The target is the bacterial protein entericidin EcnAB: MKNIILFSLVLTFIFSGCATWKGVKKDSSEAWETTKDTSKKAWKATKDVTNDAYESTKEAIHEATE

The starting design is an 84-residue minibinder: SHHKRLKLEIILILLNIELNTVKKQMKIVLKTIKKNIKLIKKEGGKGAKEKAASLKLLAKVDRKEYKISIKAIKIQIKLVEEHL

In silico complex, binder last:
Amino acid sequence: MKNIILFSLVLTFIFSGCATWKGVKKDSSEAWETTKDTSKKAWKATKDVTNDAYESTKEAIHEATE
Amino acid sequence: SHHKRLKLEIILILLNIELNTVKKQMKIVLKTIKKNIKLIKKEGGKGAKEKAASLKLLAKVDRKEYKISIKAIKIQIKLVEEHL
């Protein structure tokens, strides 16, 4: 079912996002590169999960109202 | 039907978890960017001011984007609540 897969992805996103962002980098060159890359990936994952949640919500409301 | 209502109730719980998760991620992301800006300014070196300014802009963009996602999730929560 798409809803179960969606919420499995939400849990994966939680573990990936939190673990990736917890450390402060020691080297400013590393901090610069890692911050740019990680910020882009974190936002993409957030946007994808939010869009999937929107579709699942719309589907469930349609089922409940038919 | 009880099955359709239960599905909505489950989705509502998961939407609230997602909302809290996105709020926490925004806080962690912005805090980490802020710490990395300080590190870059402290160490200095080639292009340090430009790199710090770039990360400041990134943080500003990220804050706006996360706030949009948070608003979208809140709207979804309201819609589900209206159909329970």

All structures and binding outcomes described here are computed predictions, not experimental measurements.

The predicted effect of the binder swaps Lys4→Tyr and Lys35→Leu is a loss of binding. In the parent, Lys4 hydrogen-bonds to the backbone of target Glu63, and Lys35 rests against target Val24. Both swaps remove a positive charge, but the mutant cannot be placed reliably on the target, and neither can be blamed alone.

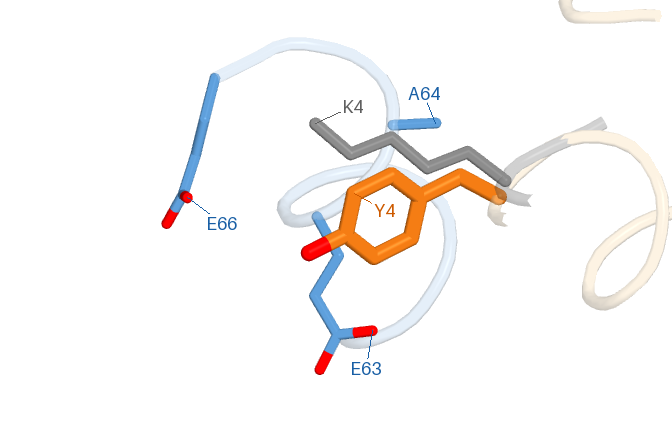
Lys4→Tyr beside target Glu63, Ala64 and Glu66, with the old side chain gray, the new one orange and target residues blue. Each close-up shows one of several predicted models, with close polar atoms joined by dashes; the discussion ignores those that don't recur across predictions.

In brief, Asn36→Phe is predicted to be far worse. In the parent's first helix, Asn36 touches target Ala31 and hydrogen-bonds to target Thr35. Phenylalanine is bulkier and cannot form that bond, which may matter, although the mutant's binding geometry is uncertain.

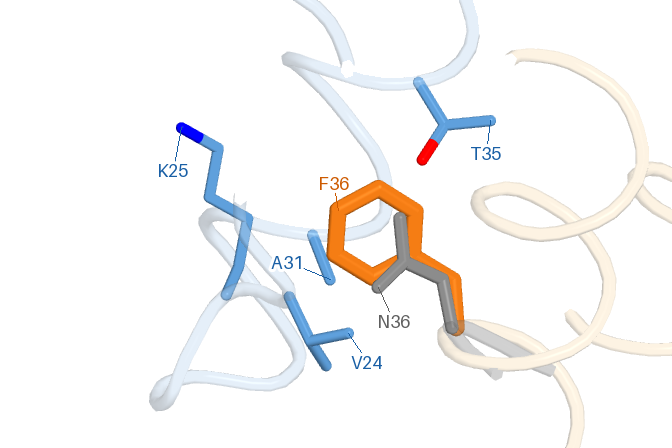
Asn36→Phe, overlaid on the parent's pose, near target Ala31 and Thr35.

When Glu18→Lys and Leu79→Phe enter the parent, predicted binding weakens. Binder Glu18 hydrogen-bonds to target Thr50, whereas Leu79 only grazes target Ile61. Either the charge reversal or the added ring could be responsible, and no dependable structure distinguishes them.

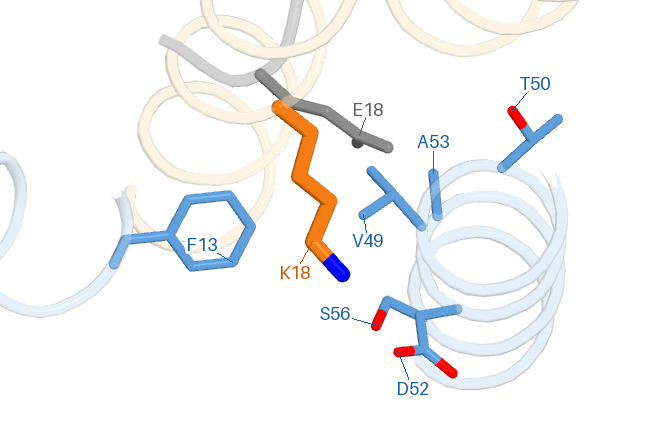
Glu18→Lys near target Val49, Thr50 and Asp52.

For Val80→Tyr, the expectation is worse binding. Val80, in the binder's second helix, lies at the edge of contact with target Thr57 and Ile61. Tyrosine offers more reach, but its position is unresolved, so the contacts leave the loss unexplained.

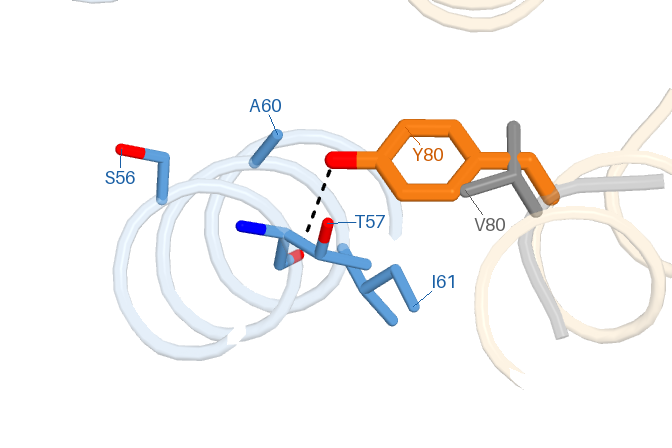
Val80→Tyr near target Thr57 and Ile61.

The computed verdict on Asn36→Met with Glu65→Met is a large loss. The parent's side chains hydrogen-bond to target Thr35 and Trp43, respectively. Methionine is a poor substitute in either bond, a plausible cost, though the mutant adopts no clear binding mode.

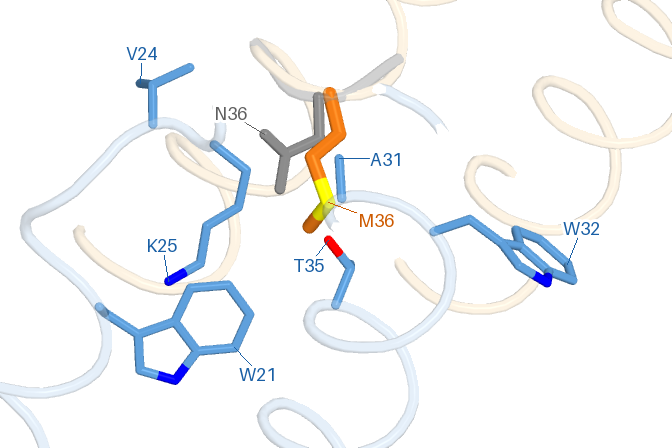
Asn36→Met, overlaid on the parent's pose, near target Ala31, Trp32 and Thr35.

In a word, the prediction for Leu8→Met is worse. Binder Leu8 nestles against target Ala60, Ile61 and Ala64. This nonpolar patch may prefer branched leucine to flexible methionine, but the mutant complex is too uncertain to confirm it.

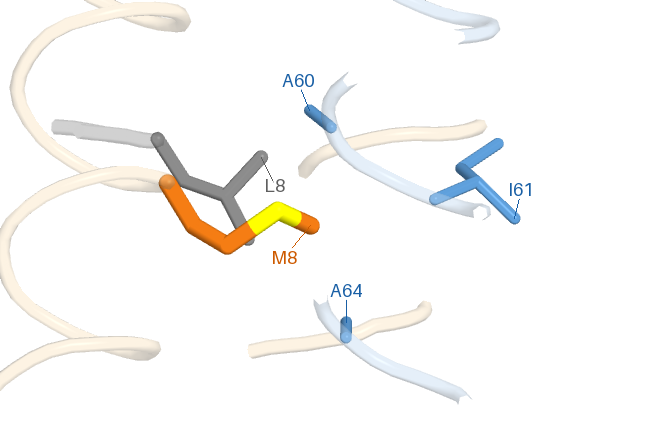
Leu8→Met beside target Ala60, Ile61 and Ala64.

When Ser54→Asp and Gln76→Phe are introduced into the parent, still the starting design, predicted binding improves. Where binder Ser54 simply touches target Trp32, Asp54 adds a hydrogen bond to it and a salt bridge to target Lys36. Phe76 gives up glutamine's hydrogen bond to the backbone of target Tyr54 but lies across target Ala53, Tyr54 and Thr57. Charge pairing and broader packing could each contribute, and both swaps carry forward.

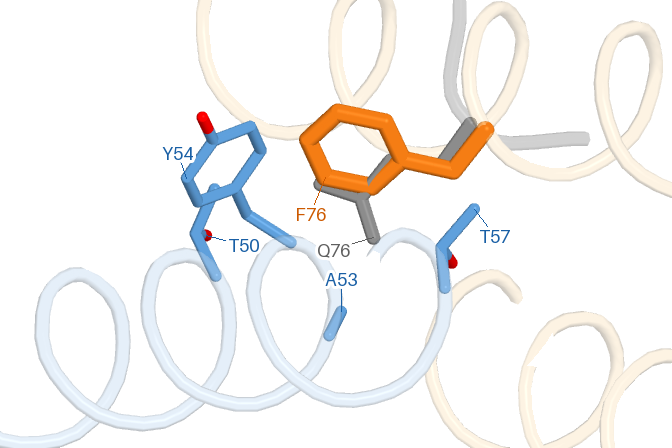
Gln76→Phe beside target Ala53, Tyr54 and Thr57.

For Leu39→Tyr with Glu65→Lys, the expectation is better binding. Binder Leu39 scarcely reaches target Lys25 and Ala31, whereas the longer tyrosine contacts both and hydrogen-bonds to the Lys25 backbone. Lys65, like the glutamate it replaces, leans on target Trp43. The backbones of binder Ile40 and Gly44 also gain hydrogen bonds to target Ser28. The credit cannot be divided, and this mutant becomes the parent.

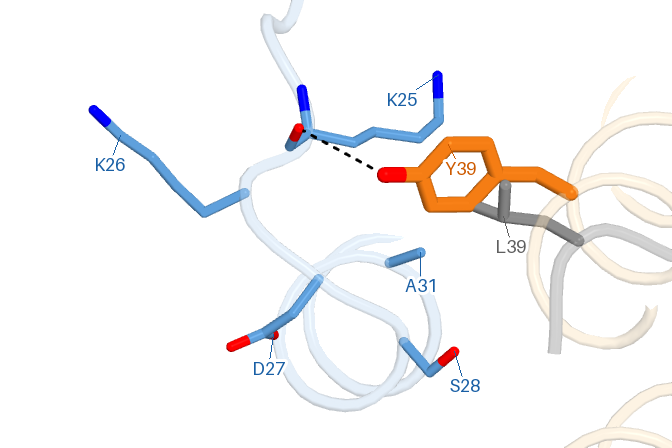
Leu39→Tyr beside target Lys25, Lys26 and Ala31.

The predicted effect of Gln25→Tyr is a gain. Binder Gln25 only brushes target Ala42 and Thr46 in the parent, while tyrosine packs against target Leu11, Ala45 and Thr46. The ring probably fills an underused, largely nonpolar space. The swap is kept, even though binder Glu18 now sits near the similarly charged target Asp52.

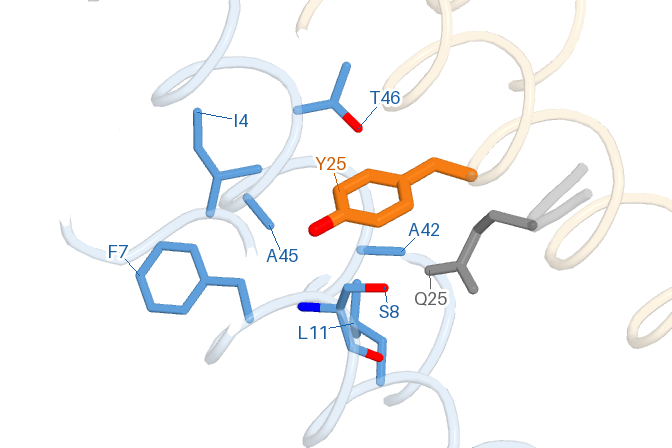
Gln25→Tyr among target Leu11, Ala42, Ala45 and Thr46.

Put briefly, Asn36→Glu is predicted to be much worse. The parent's Asn36 still hydrogen-bonds to target Thr35. Glutamate is longer, charged and unable to donate a side-chain hydrogen bond, which may suit this parent poorly, although no trustworthy placement of the mutant emerges.

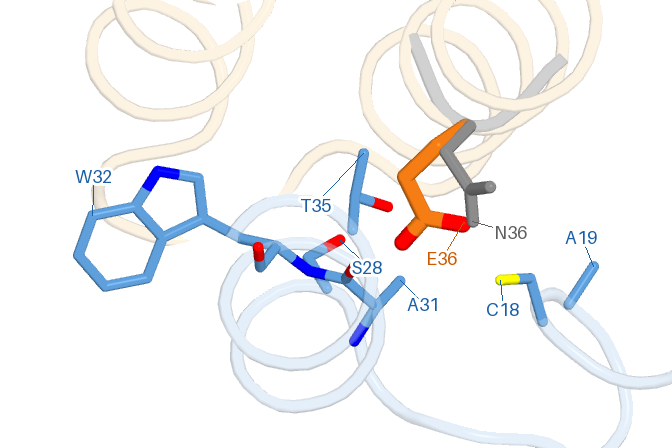
Asn36→Glu, overlaid on the parent's pose, near target Ala31, Trp32 and Thr35.

With Leu58→Phe and Lys65→Asn in the parent, modelled binding weakens. Phe58 keeps leucine's contacts with target Lys36 and Ser39 and adds target Lys40, while Asn65 stays against target Trp43. However, binder Asp62 loses its hydrogen bond to target Ser39. The larger ring may disturb this neighbor, though neither swap is tested alone.

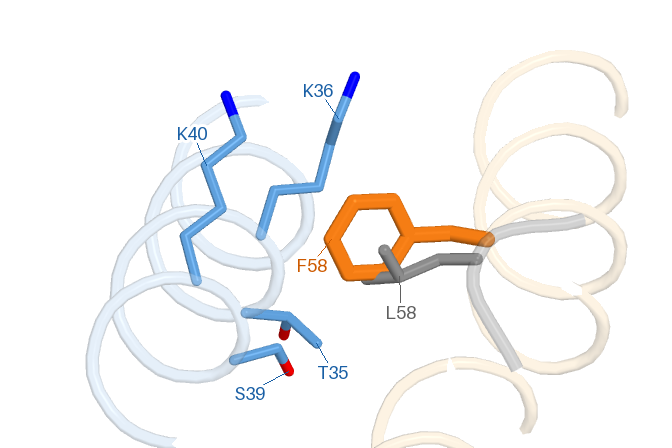
Leu58→Phe beside target Lys36, Ser39 and Lys40.

The forecast for Ile11→Val with Val29→Leu is worse binding. Binder residue 11 contacts target Ala60 either way, while residue 29 exchanges a marginal contact with target Ala42 for packing against target Phe15. Elsewhere, binder Val22 and Asn36 lose their packing against target Val49 and Thr35, respectively, which may outweigh the additions.

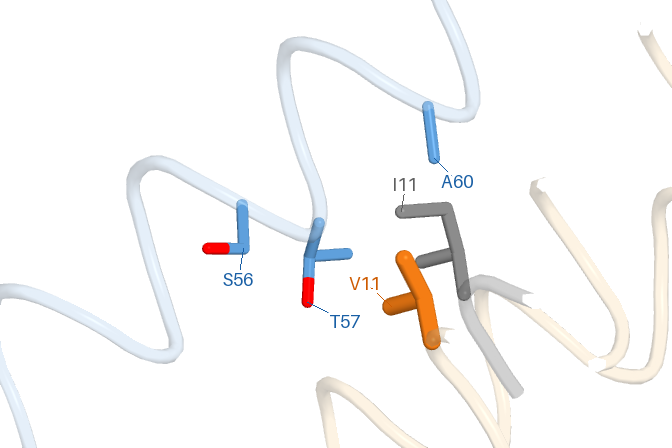
Ile11→Val beside target Ser56, Thr57 and Ala60.

The computed verdict on Ile40→Leu with Phe76→Leu is a loss. Binder Ile40 contacts target Ser28, Ala31 and Trp32, but leucine retains only Ser28, without the backbone hydrogen bond. Leu76 meets the same target residues as phenylalanine with a smaller side chain. Poorer packing at either site could be the cause.

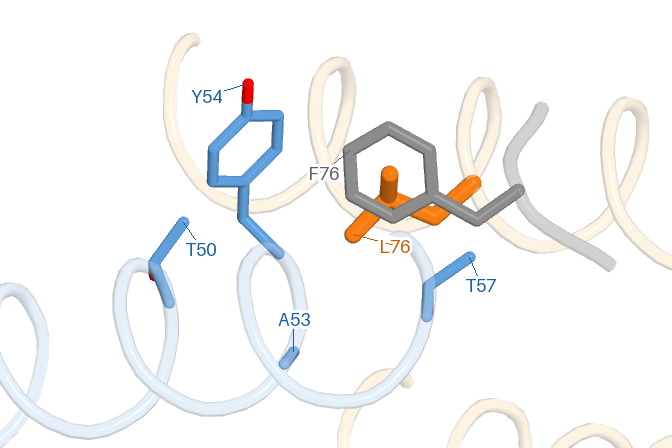
Phe76→Leu beside target Ala53, Tyr54 and Thr57.

In a word, the prediction for Val29→Leu alone is worse. Leucine reaches target Phe15 and Ser39, yet binder Val22 and Asn36 again lose their packing against target Val49 and Thr35. The recurrence suggests that extra bulk here shifts the interface at the expense of existing contacts.

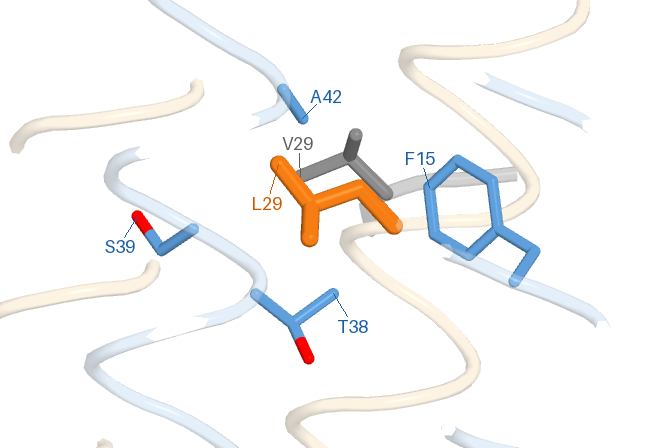
Val29→Leu among target Phe15, Ser39 and Ala42.

When Ile11→Val and Leu79→Gln enter the parent, predicted binding is essentially unchanged. Val11 keeps target Ala60 and adds target Ser56, while Gln79, like leucine, only skims target Ile61. Both swaps appear tolerated, but neither is adopted.

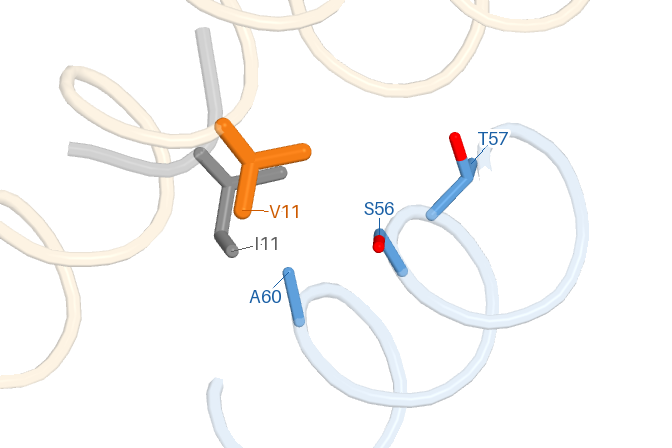
Ile11→Val near target Ser56, Thr57 and Ala60.

For Tyr25→Ile with Asn36→Glu, the expectation is little change, and the parent stands. Ile25 replaces tyrosine's contacts with packing against target Val10. Glu36 loses the hydrogen bond to target Thr35 but still touches it, and forms a salt bridge with target Lys26. Since Asn36→Glu alone fares so poorly, the smaller residue 25 may permit an arrangement in which glutamate finds a partner.

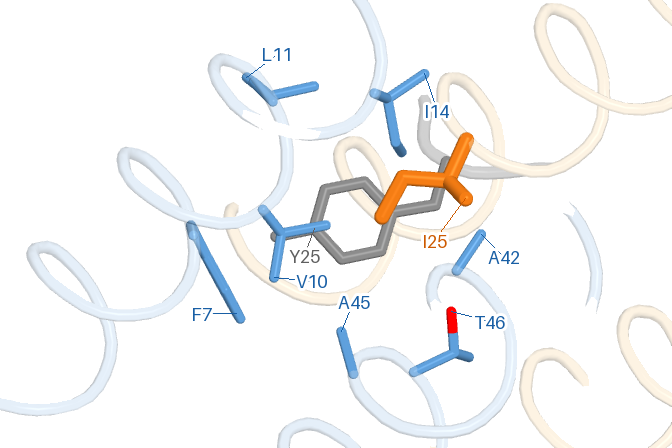
Tyr25→Ile among target Val10, Leu11, Ala45 and Thr46.

The best design overall carries Gln25→Tyr, Leu39→Tyr, Ser54→Asp, Glu65→Lys and Gln76→Phe, and is predicted to bind far better than the start, with a confidently modelled interface: SHHKRLKLEIILILLNIELNTVKKYMKIVLKTIKKNIKYIKKEGGKGAKEKAADLKLLAKVDRKKYKISIKAIKIFIKLVEEHL

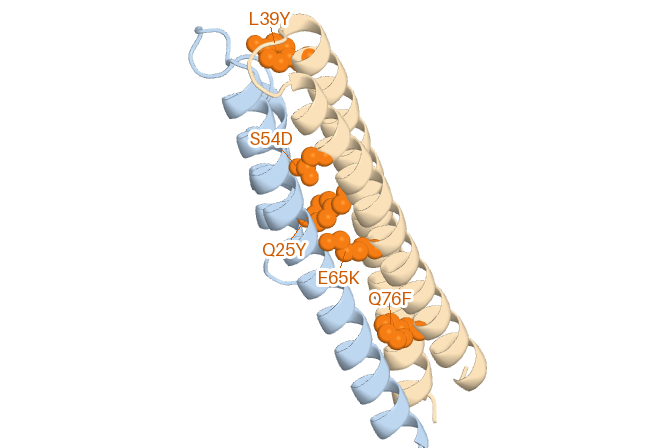
The final complex, with the target pale blue, the binder pale orange and side chains that differ from the start as orange spheres.

The predictions favor a binder that lays aromatic side chains against the target's alanine- and threonine-rich helical surface: Tyr25 at target Leu11, Ala45 and Thr46, and Phe76 at target Ala53, Tyr54 and Thr57. They also favor Tyr39 reaching the target loop around Lys26, and an acidic Asp54 facing target Trp32 and Lys36. Of these, only Tyr25 is supported by a single swap. Branched nonpolar residues suit binder positions 8 and 40, and a small neutral amide, Asn36, suits target Thr35.

The predictions disfavor methionine at binder position 8, added bulk at 29 or 80, and replacing Asn36 on its own, although glutamate is tolerated there alongside Ile25. Against this target, a new contact appears to help only when it outweighs what it displaces elsewhere along the helices.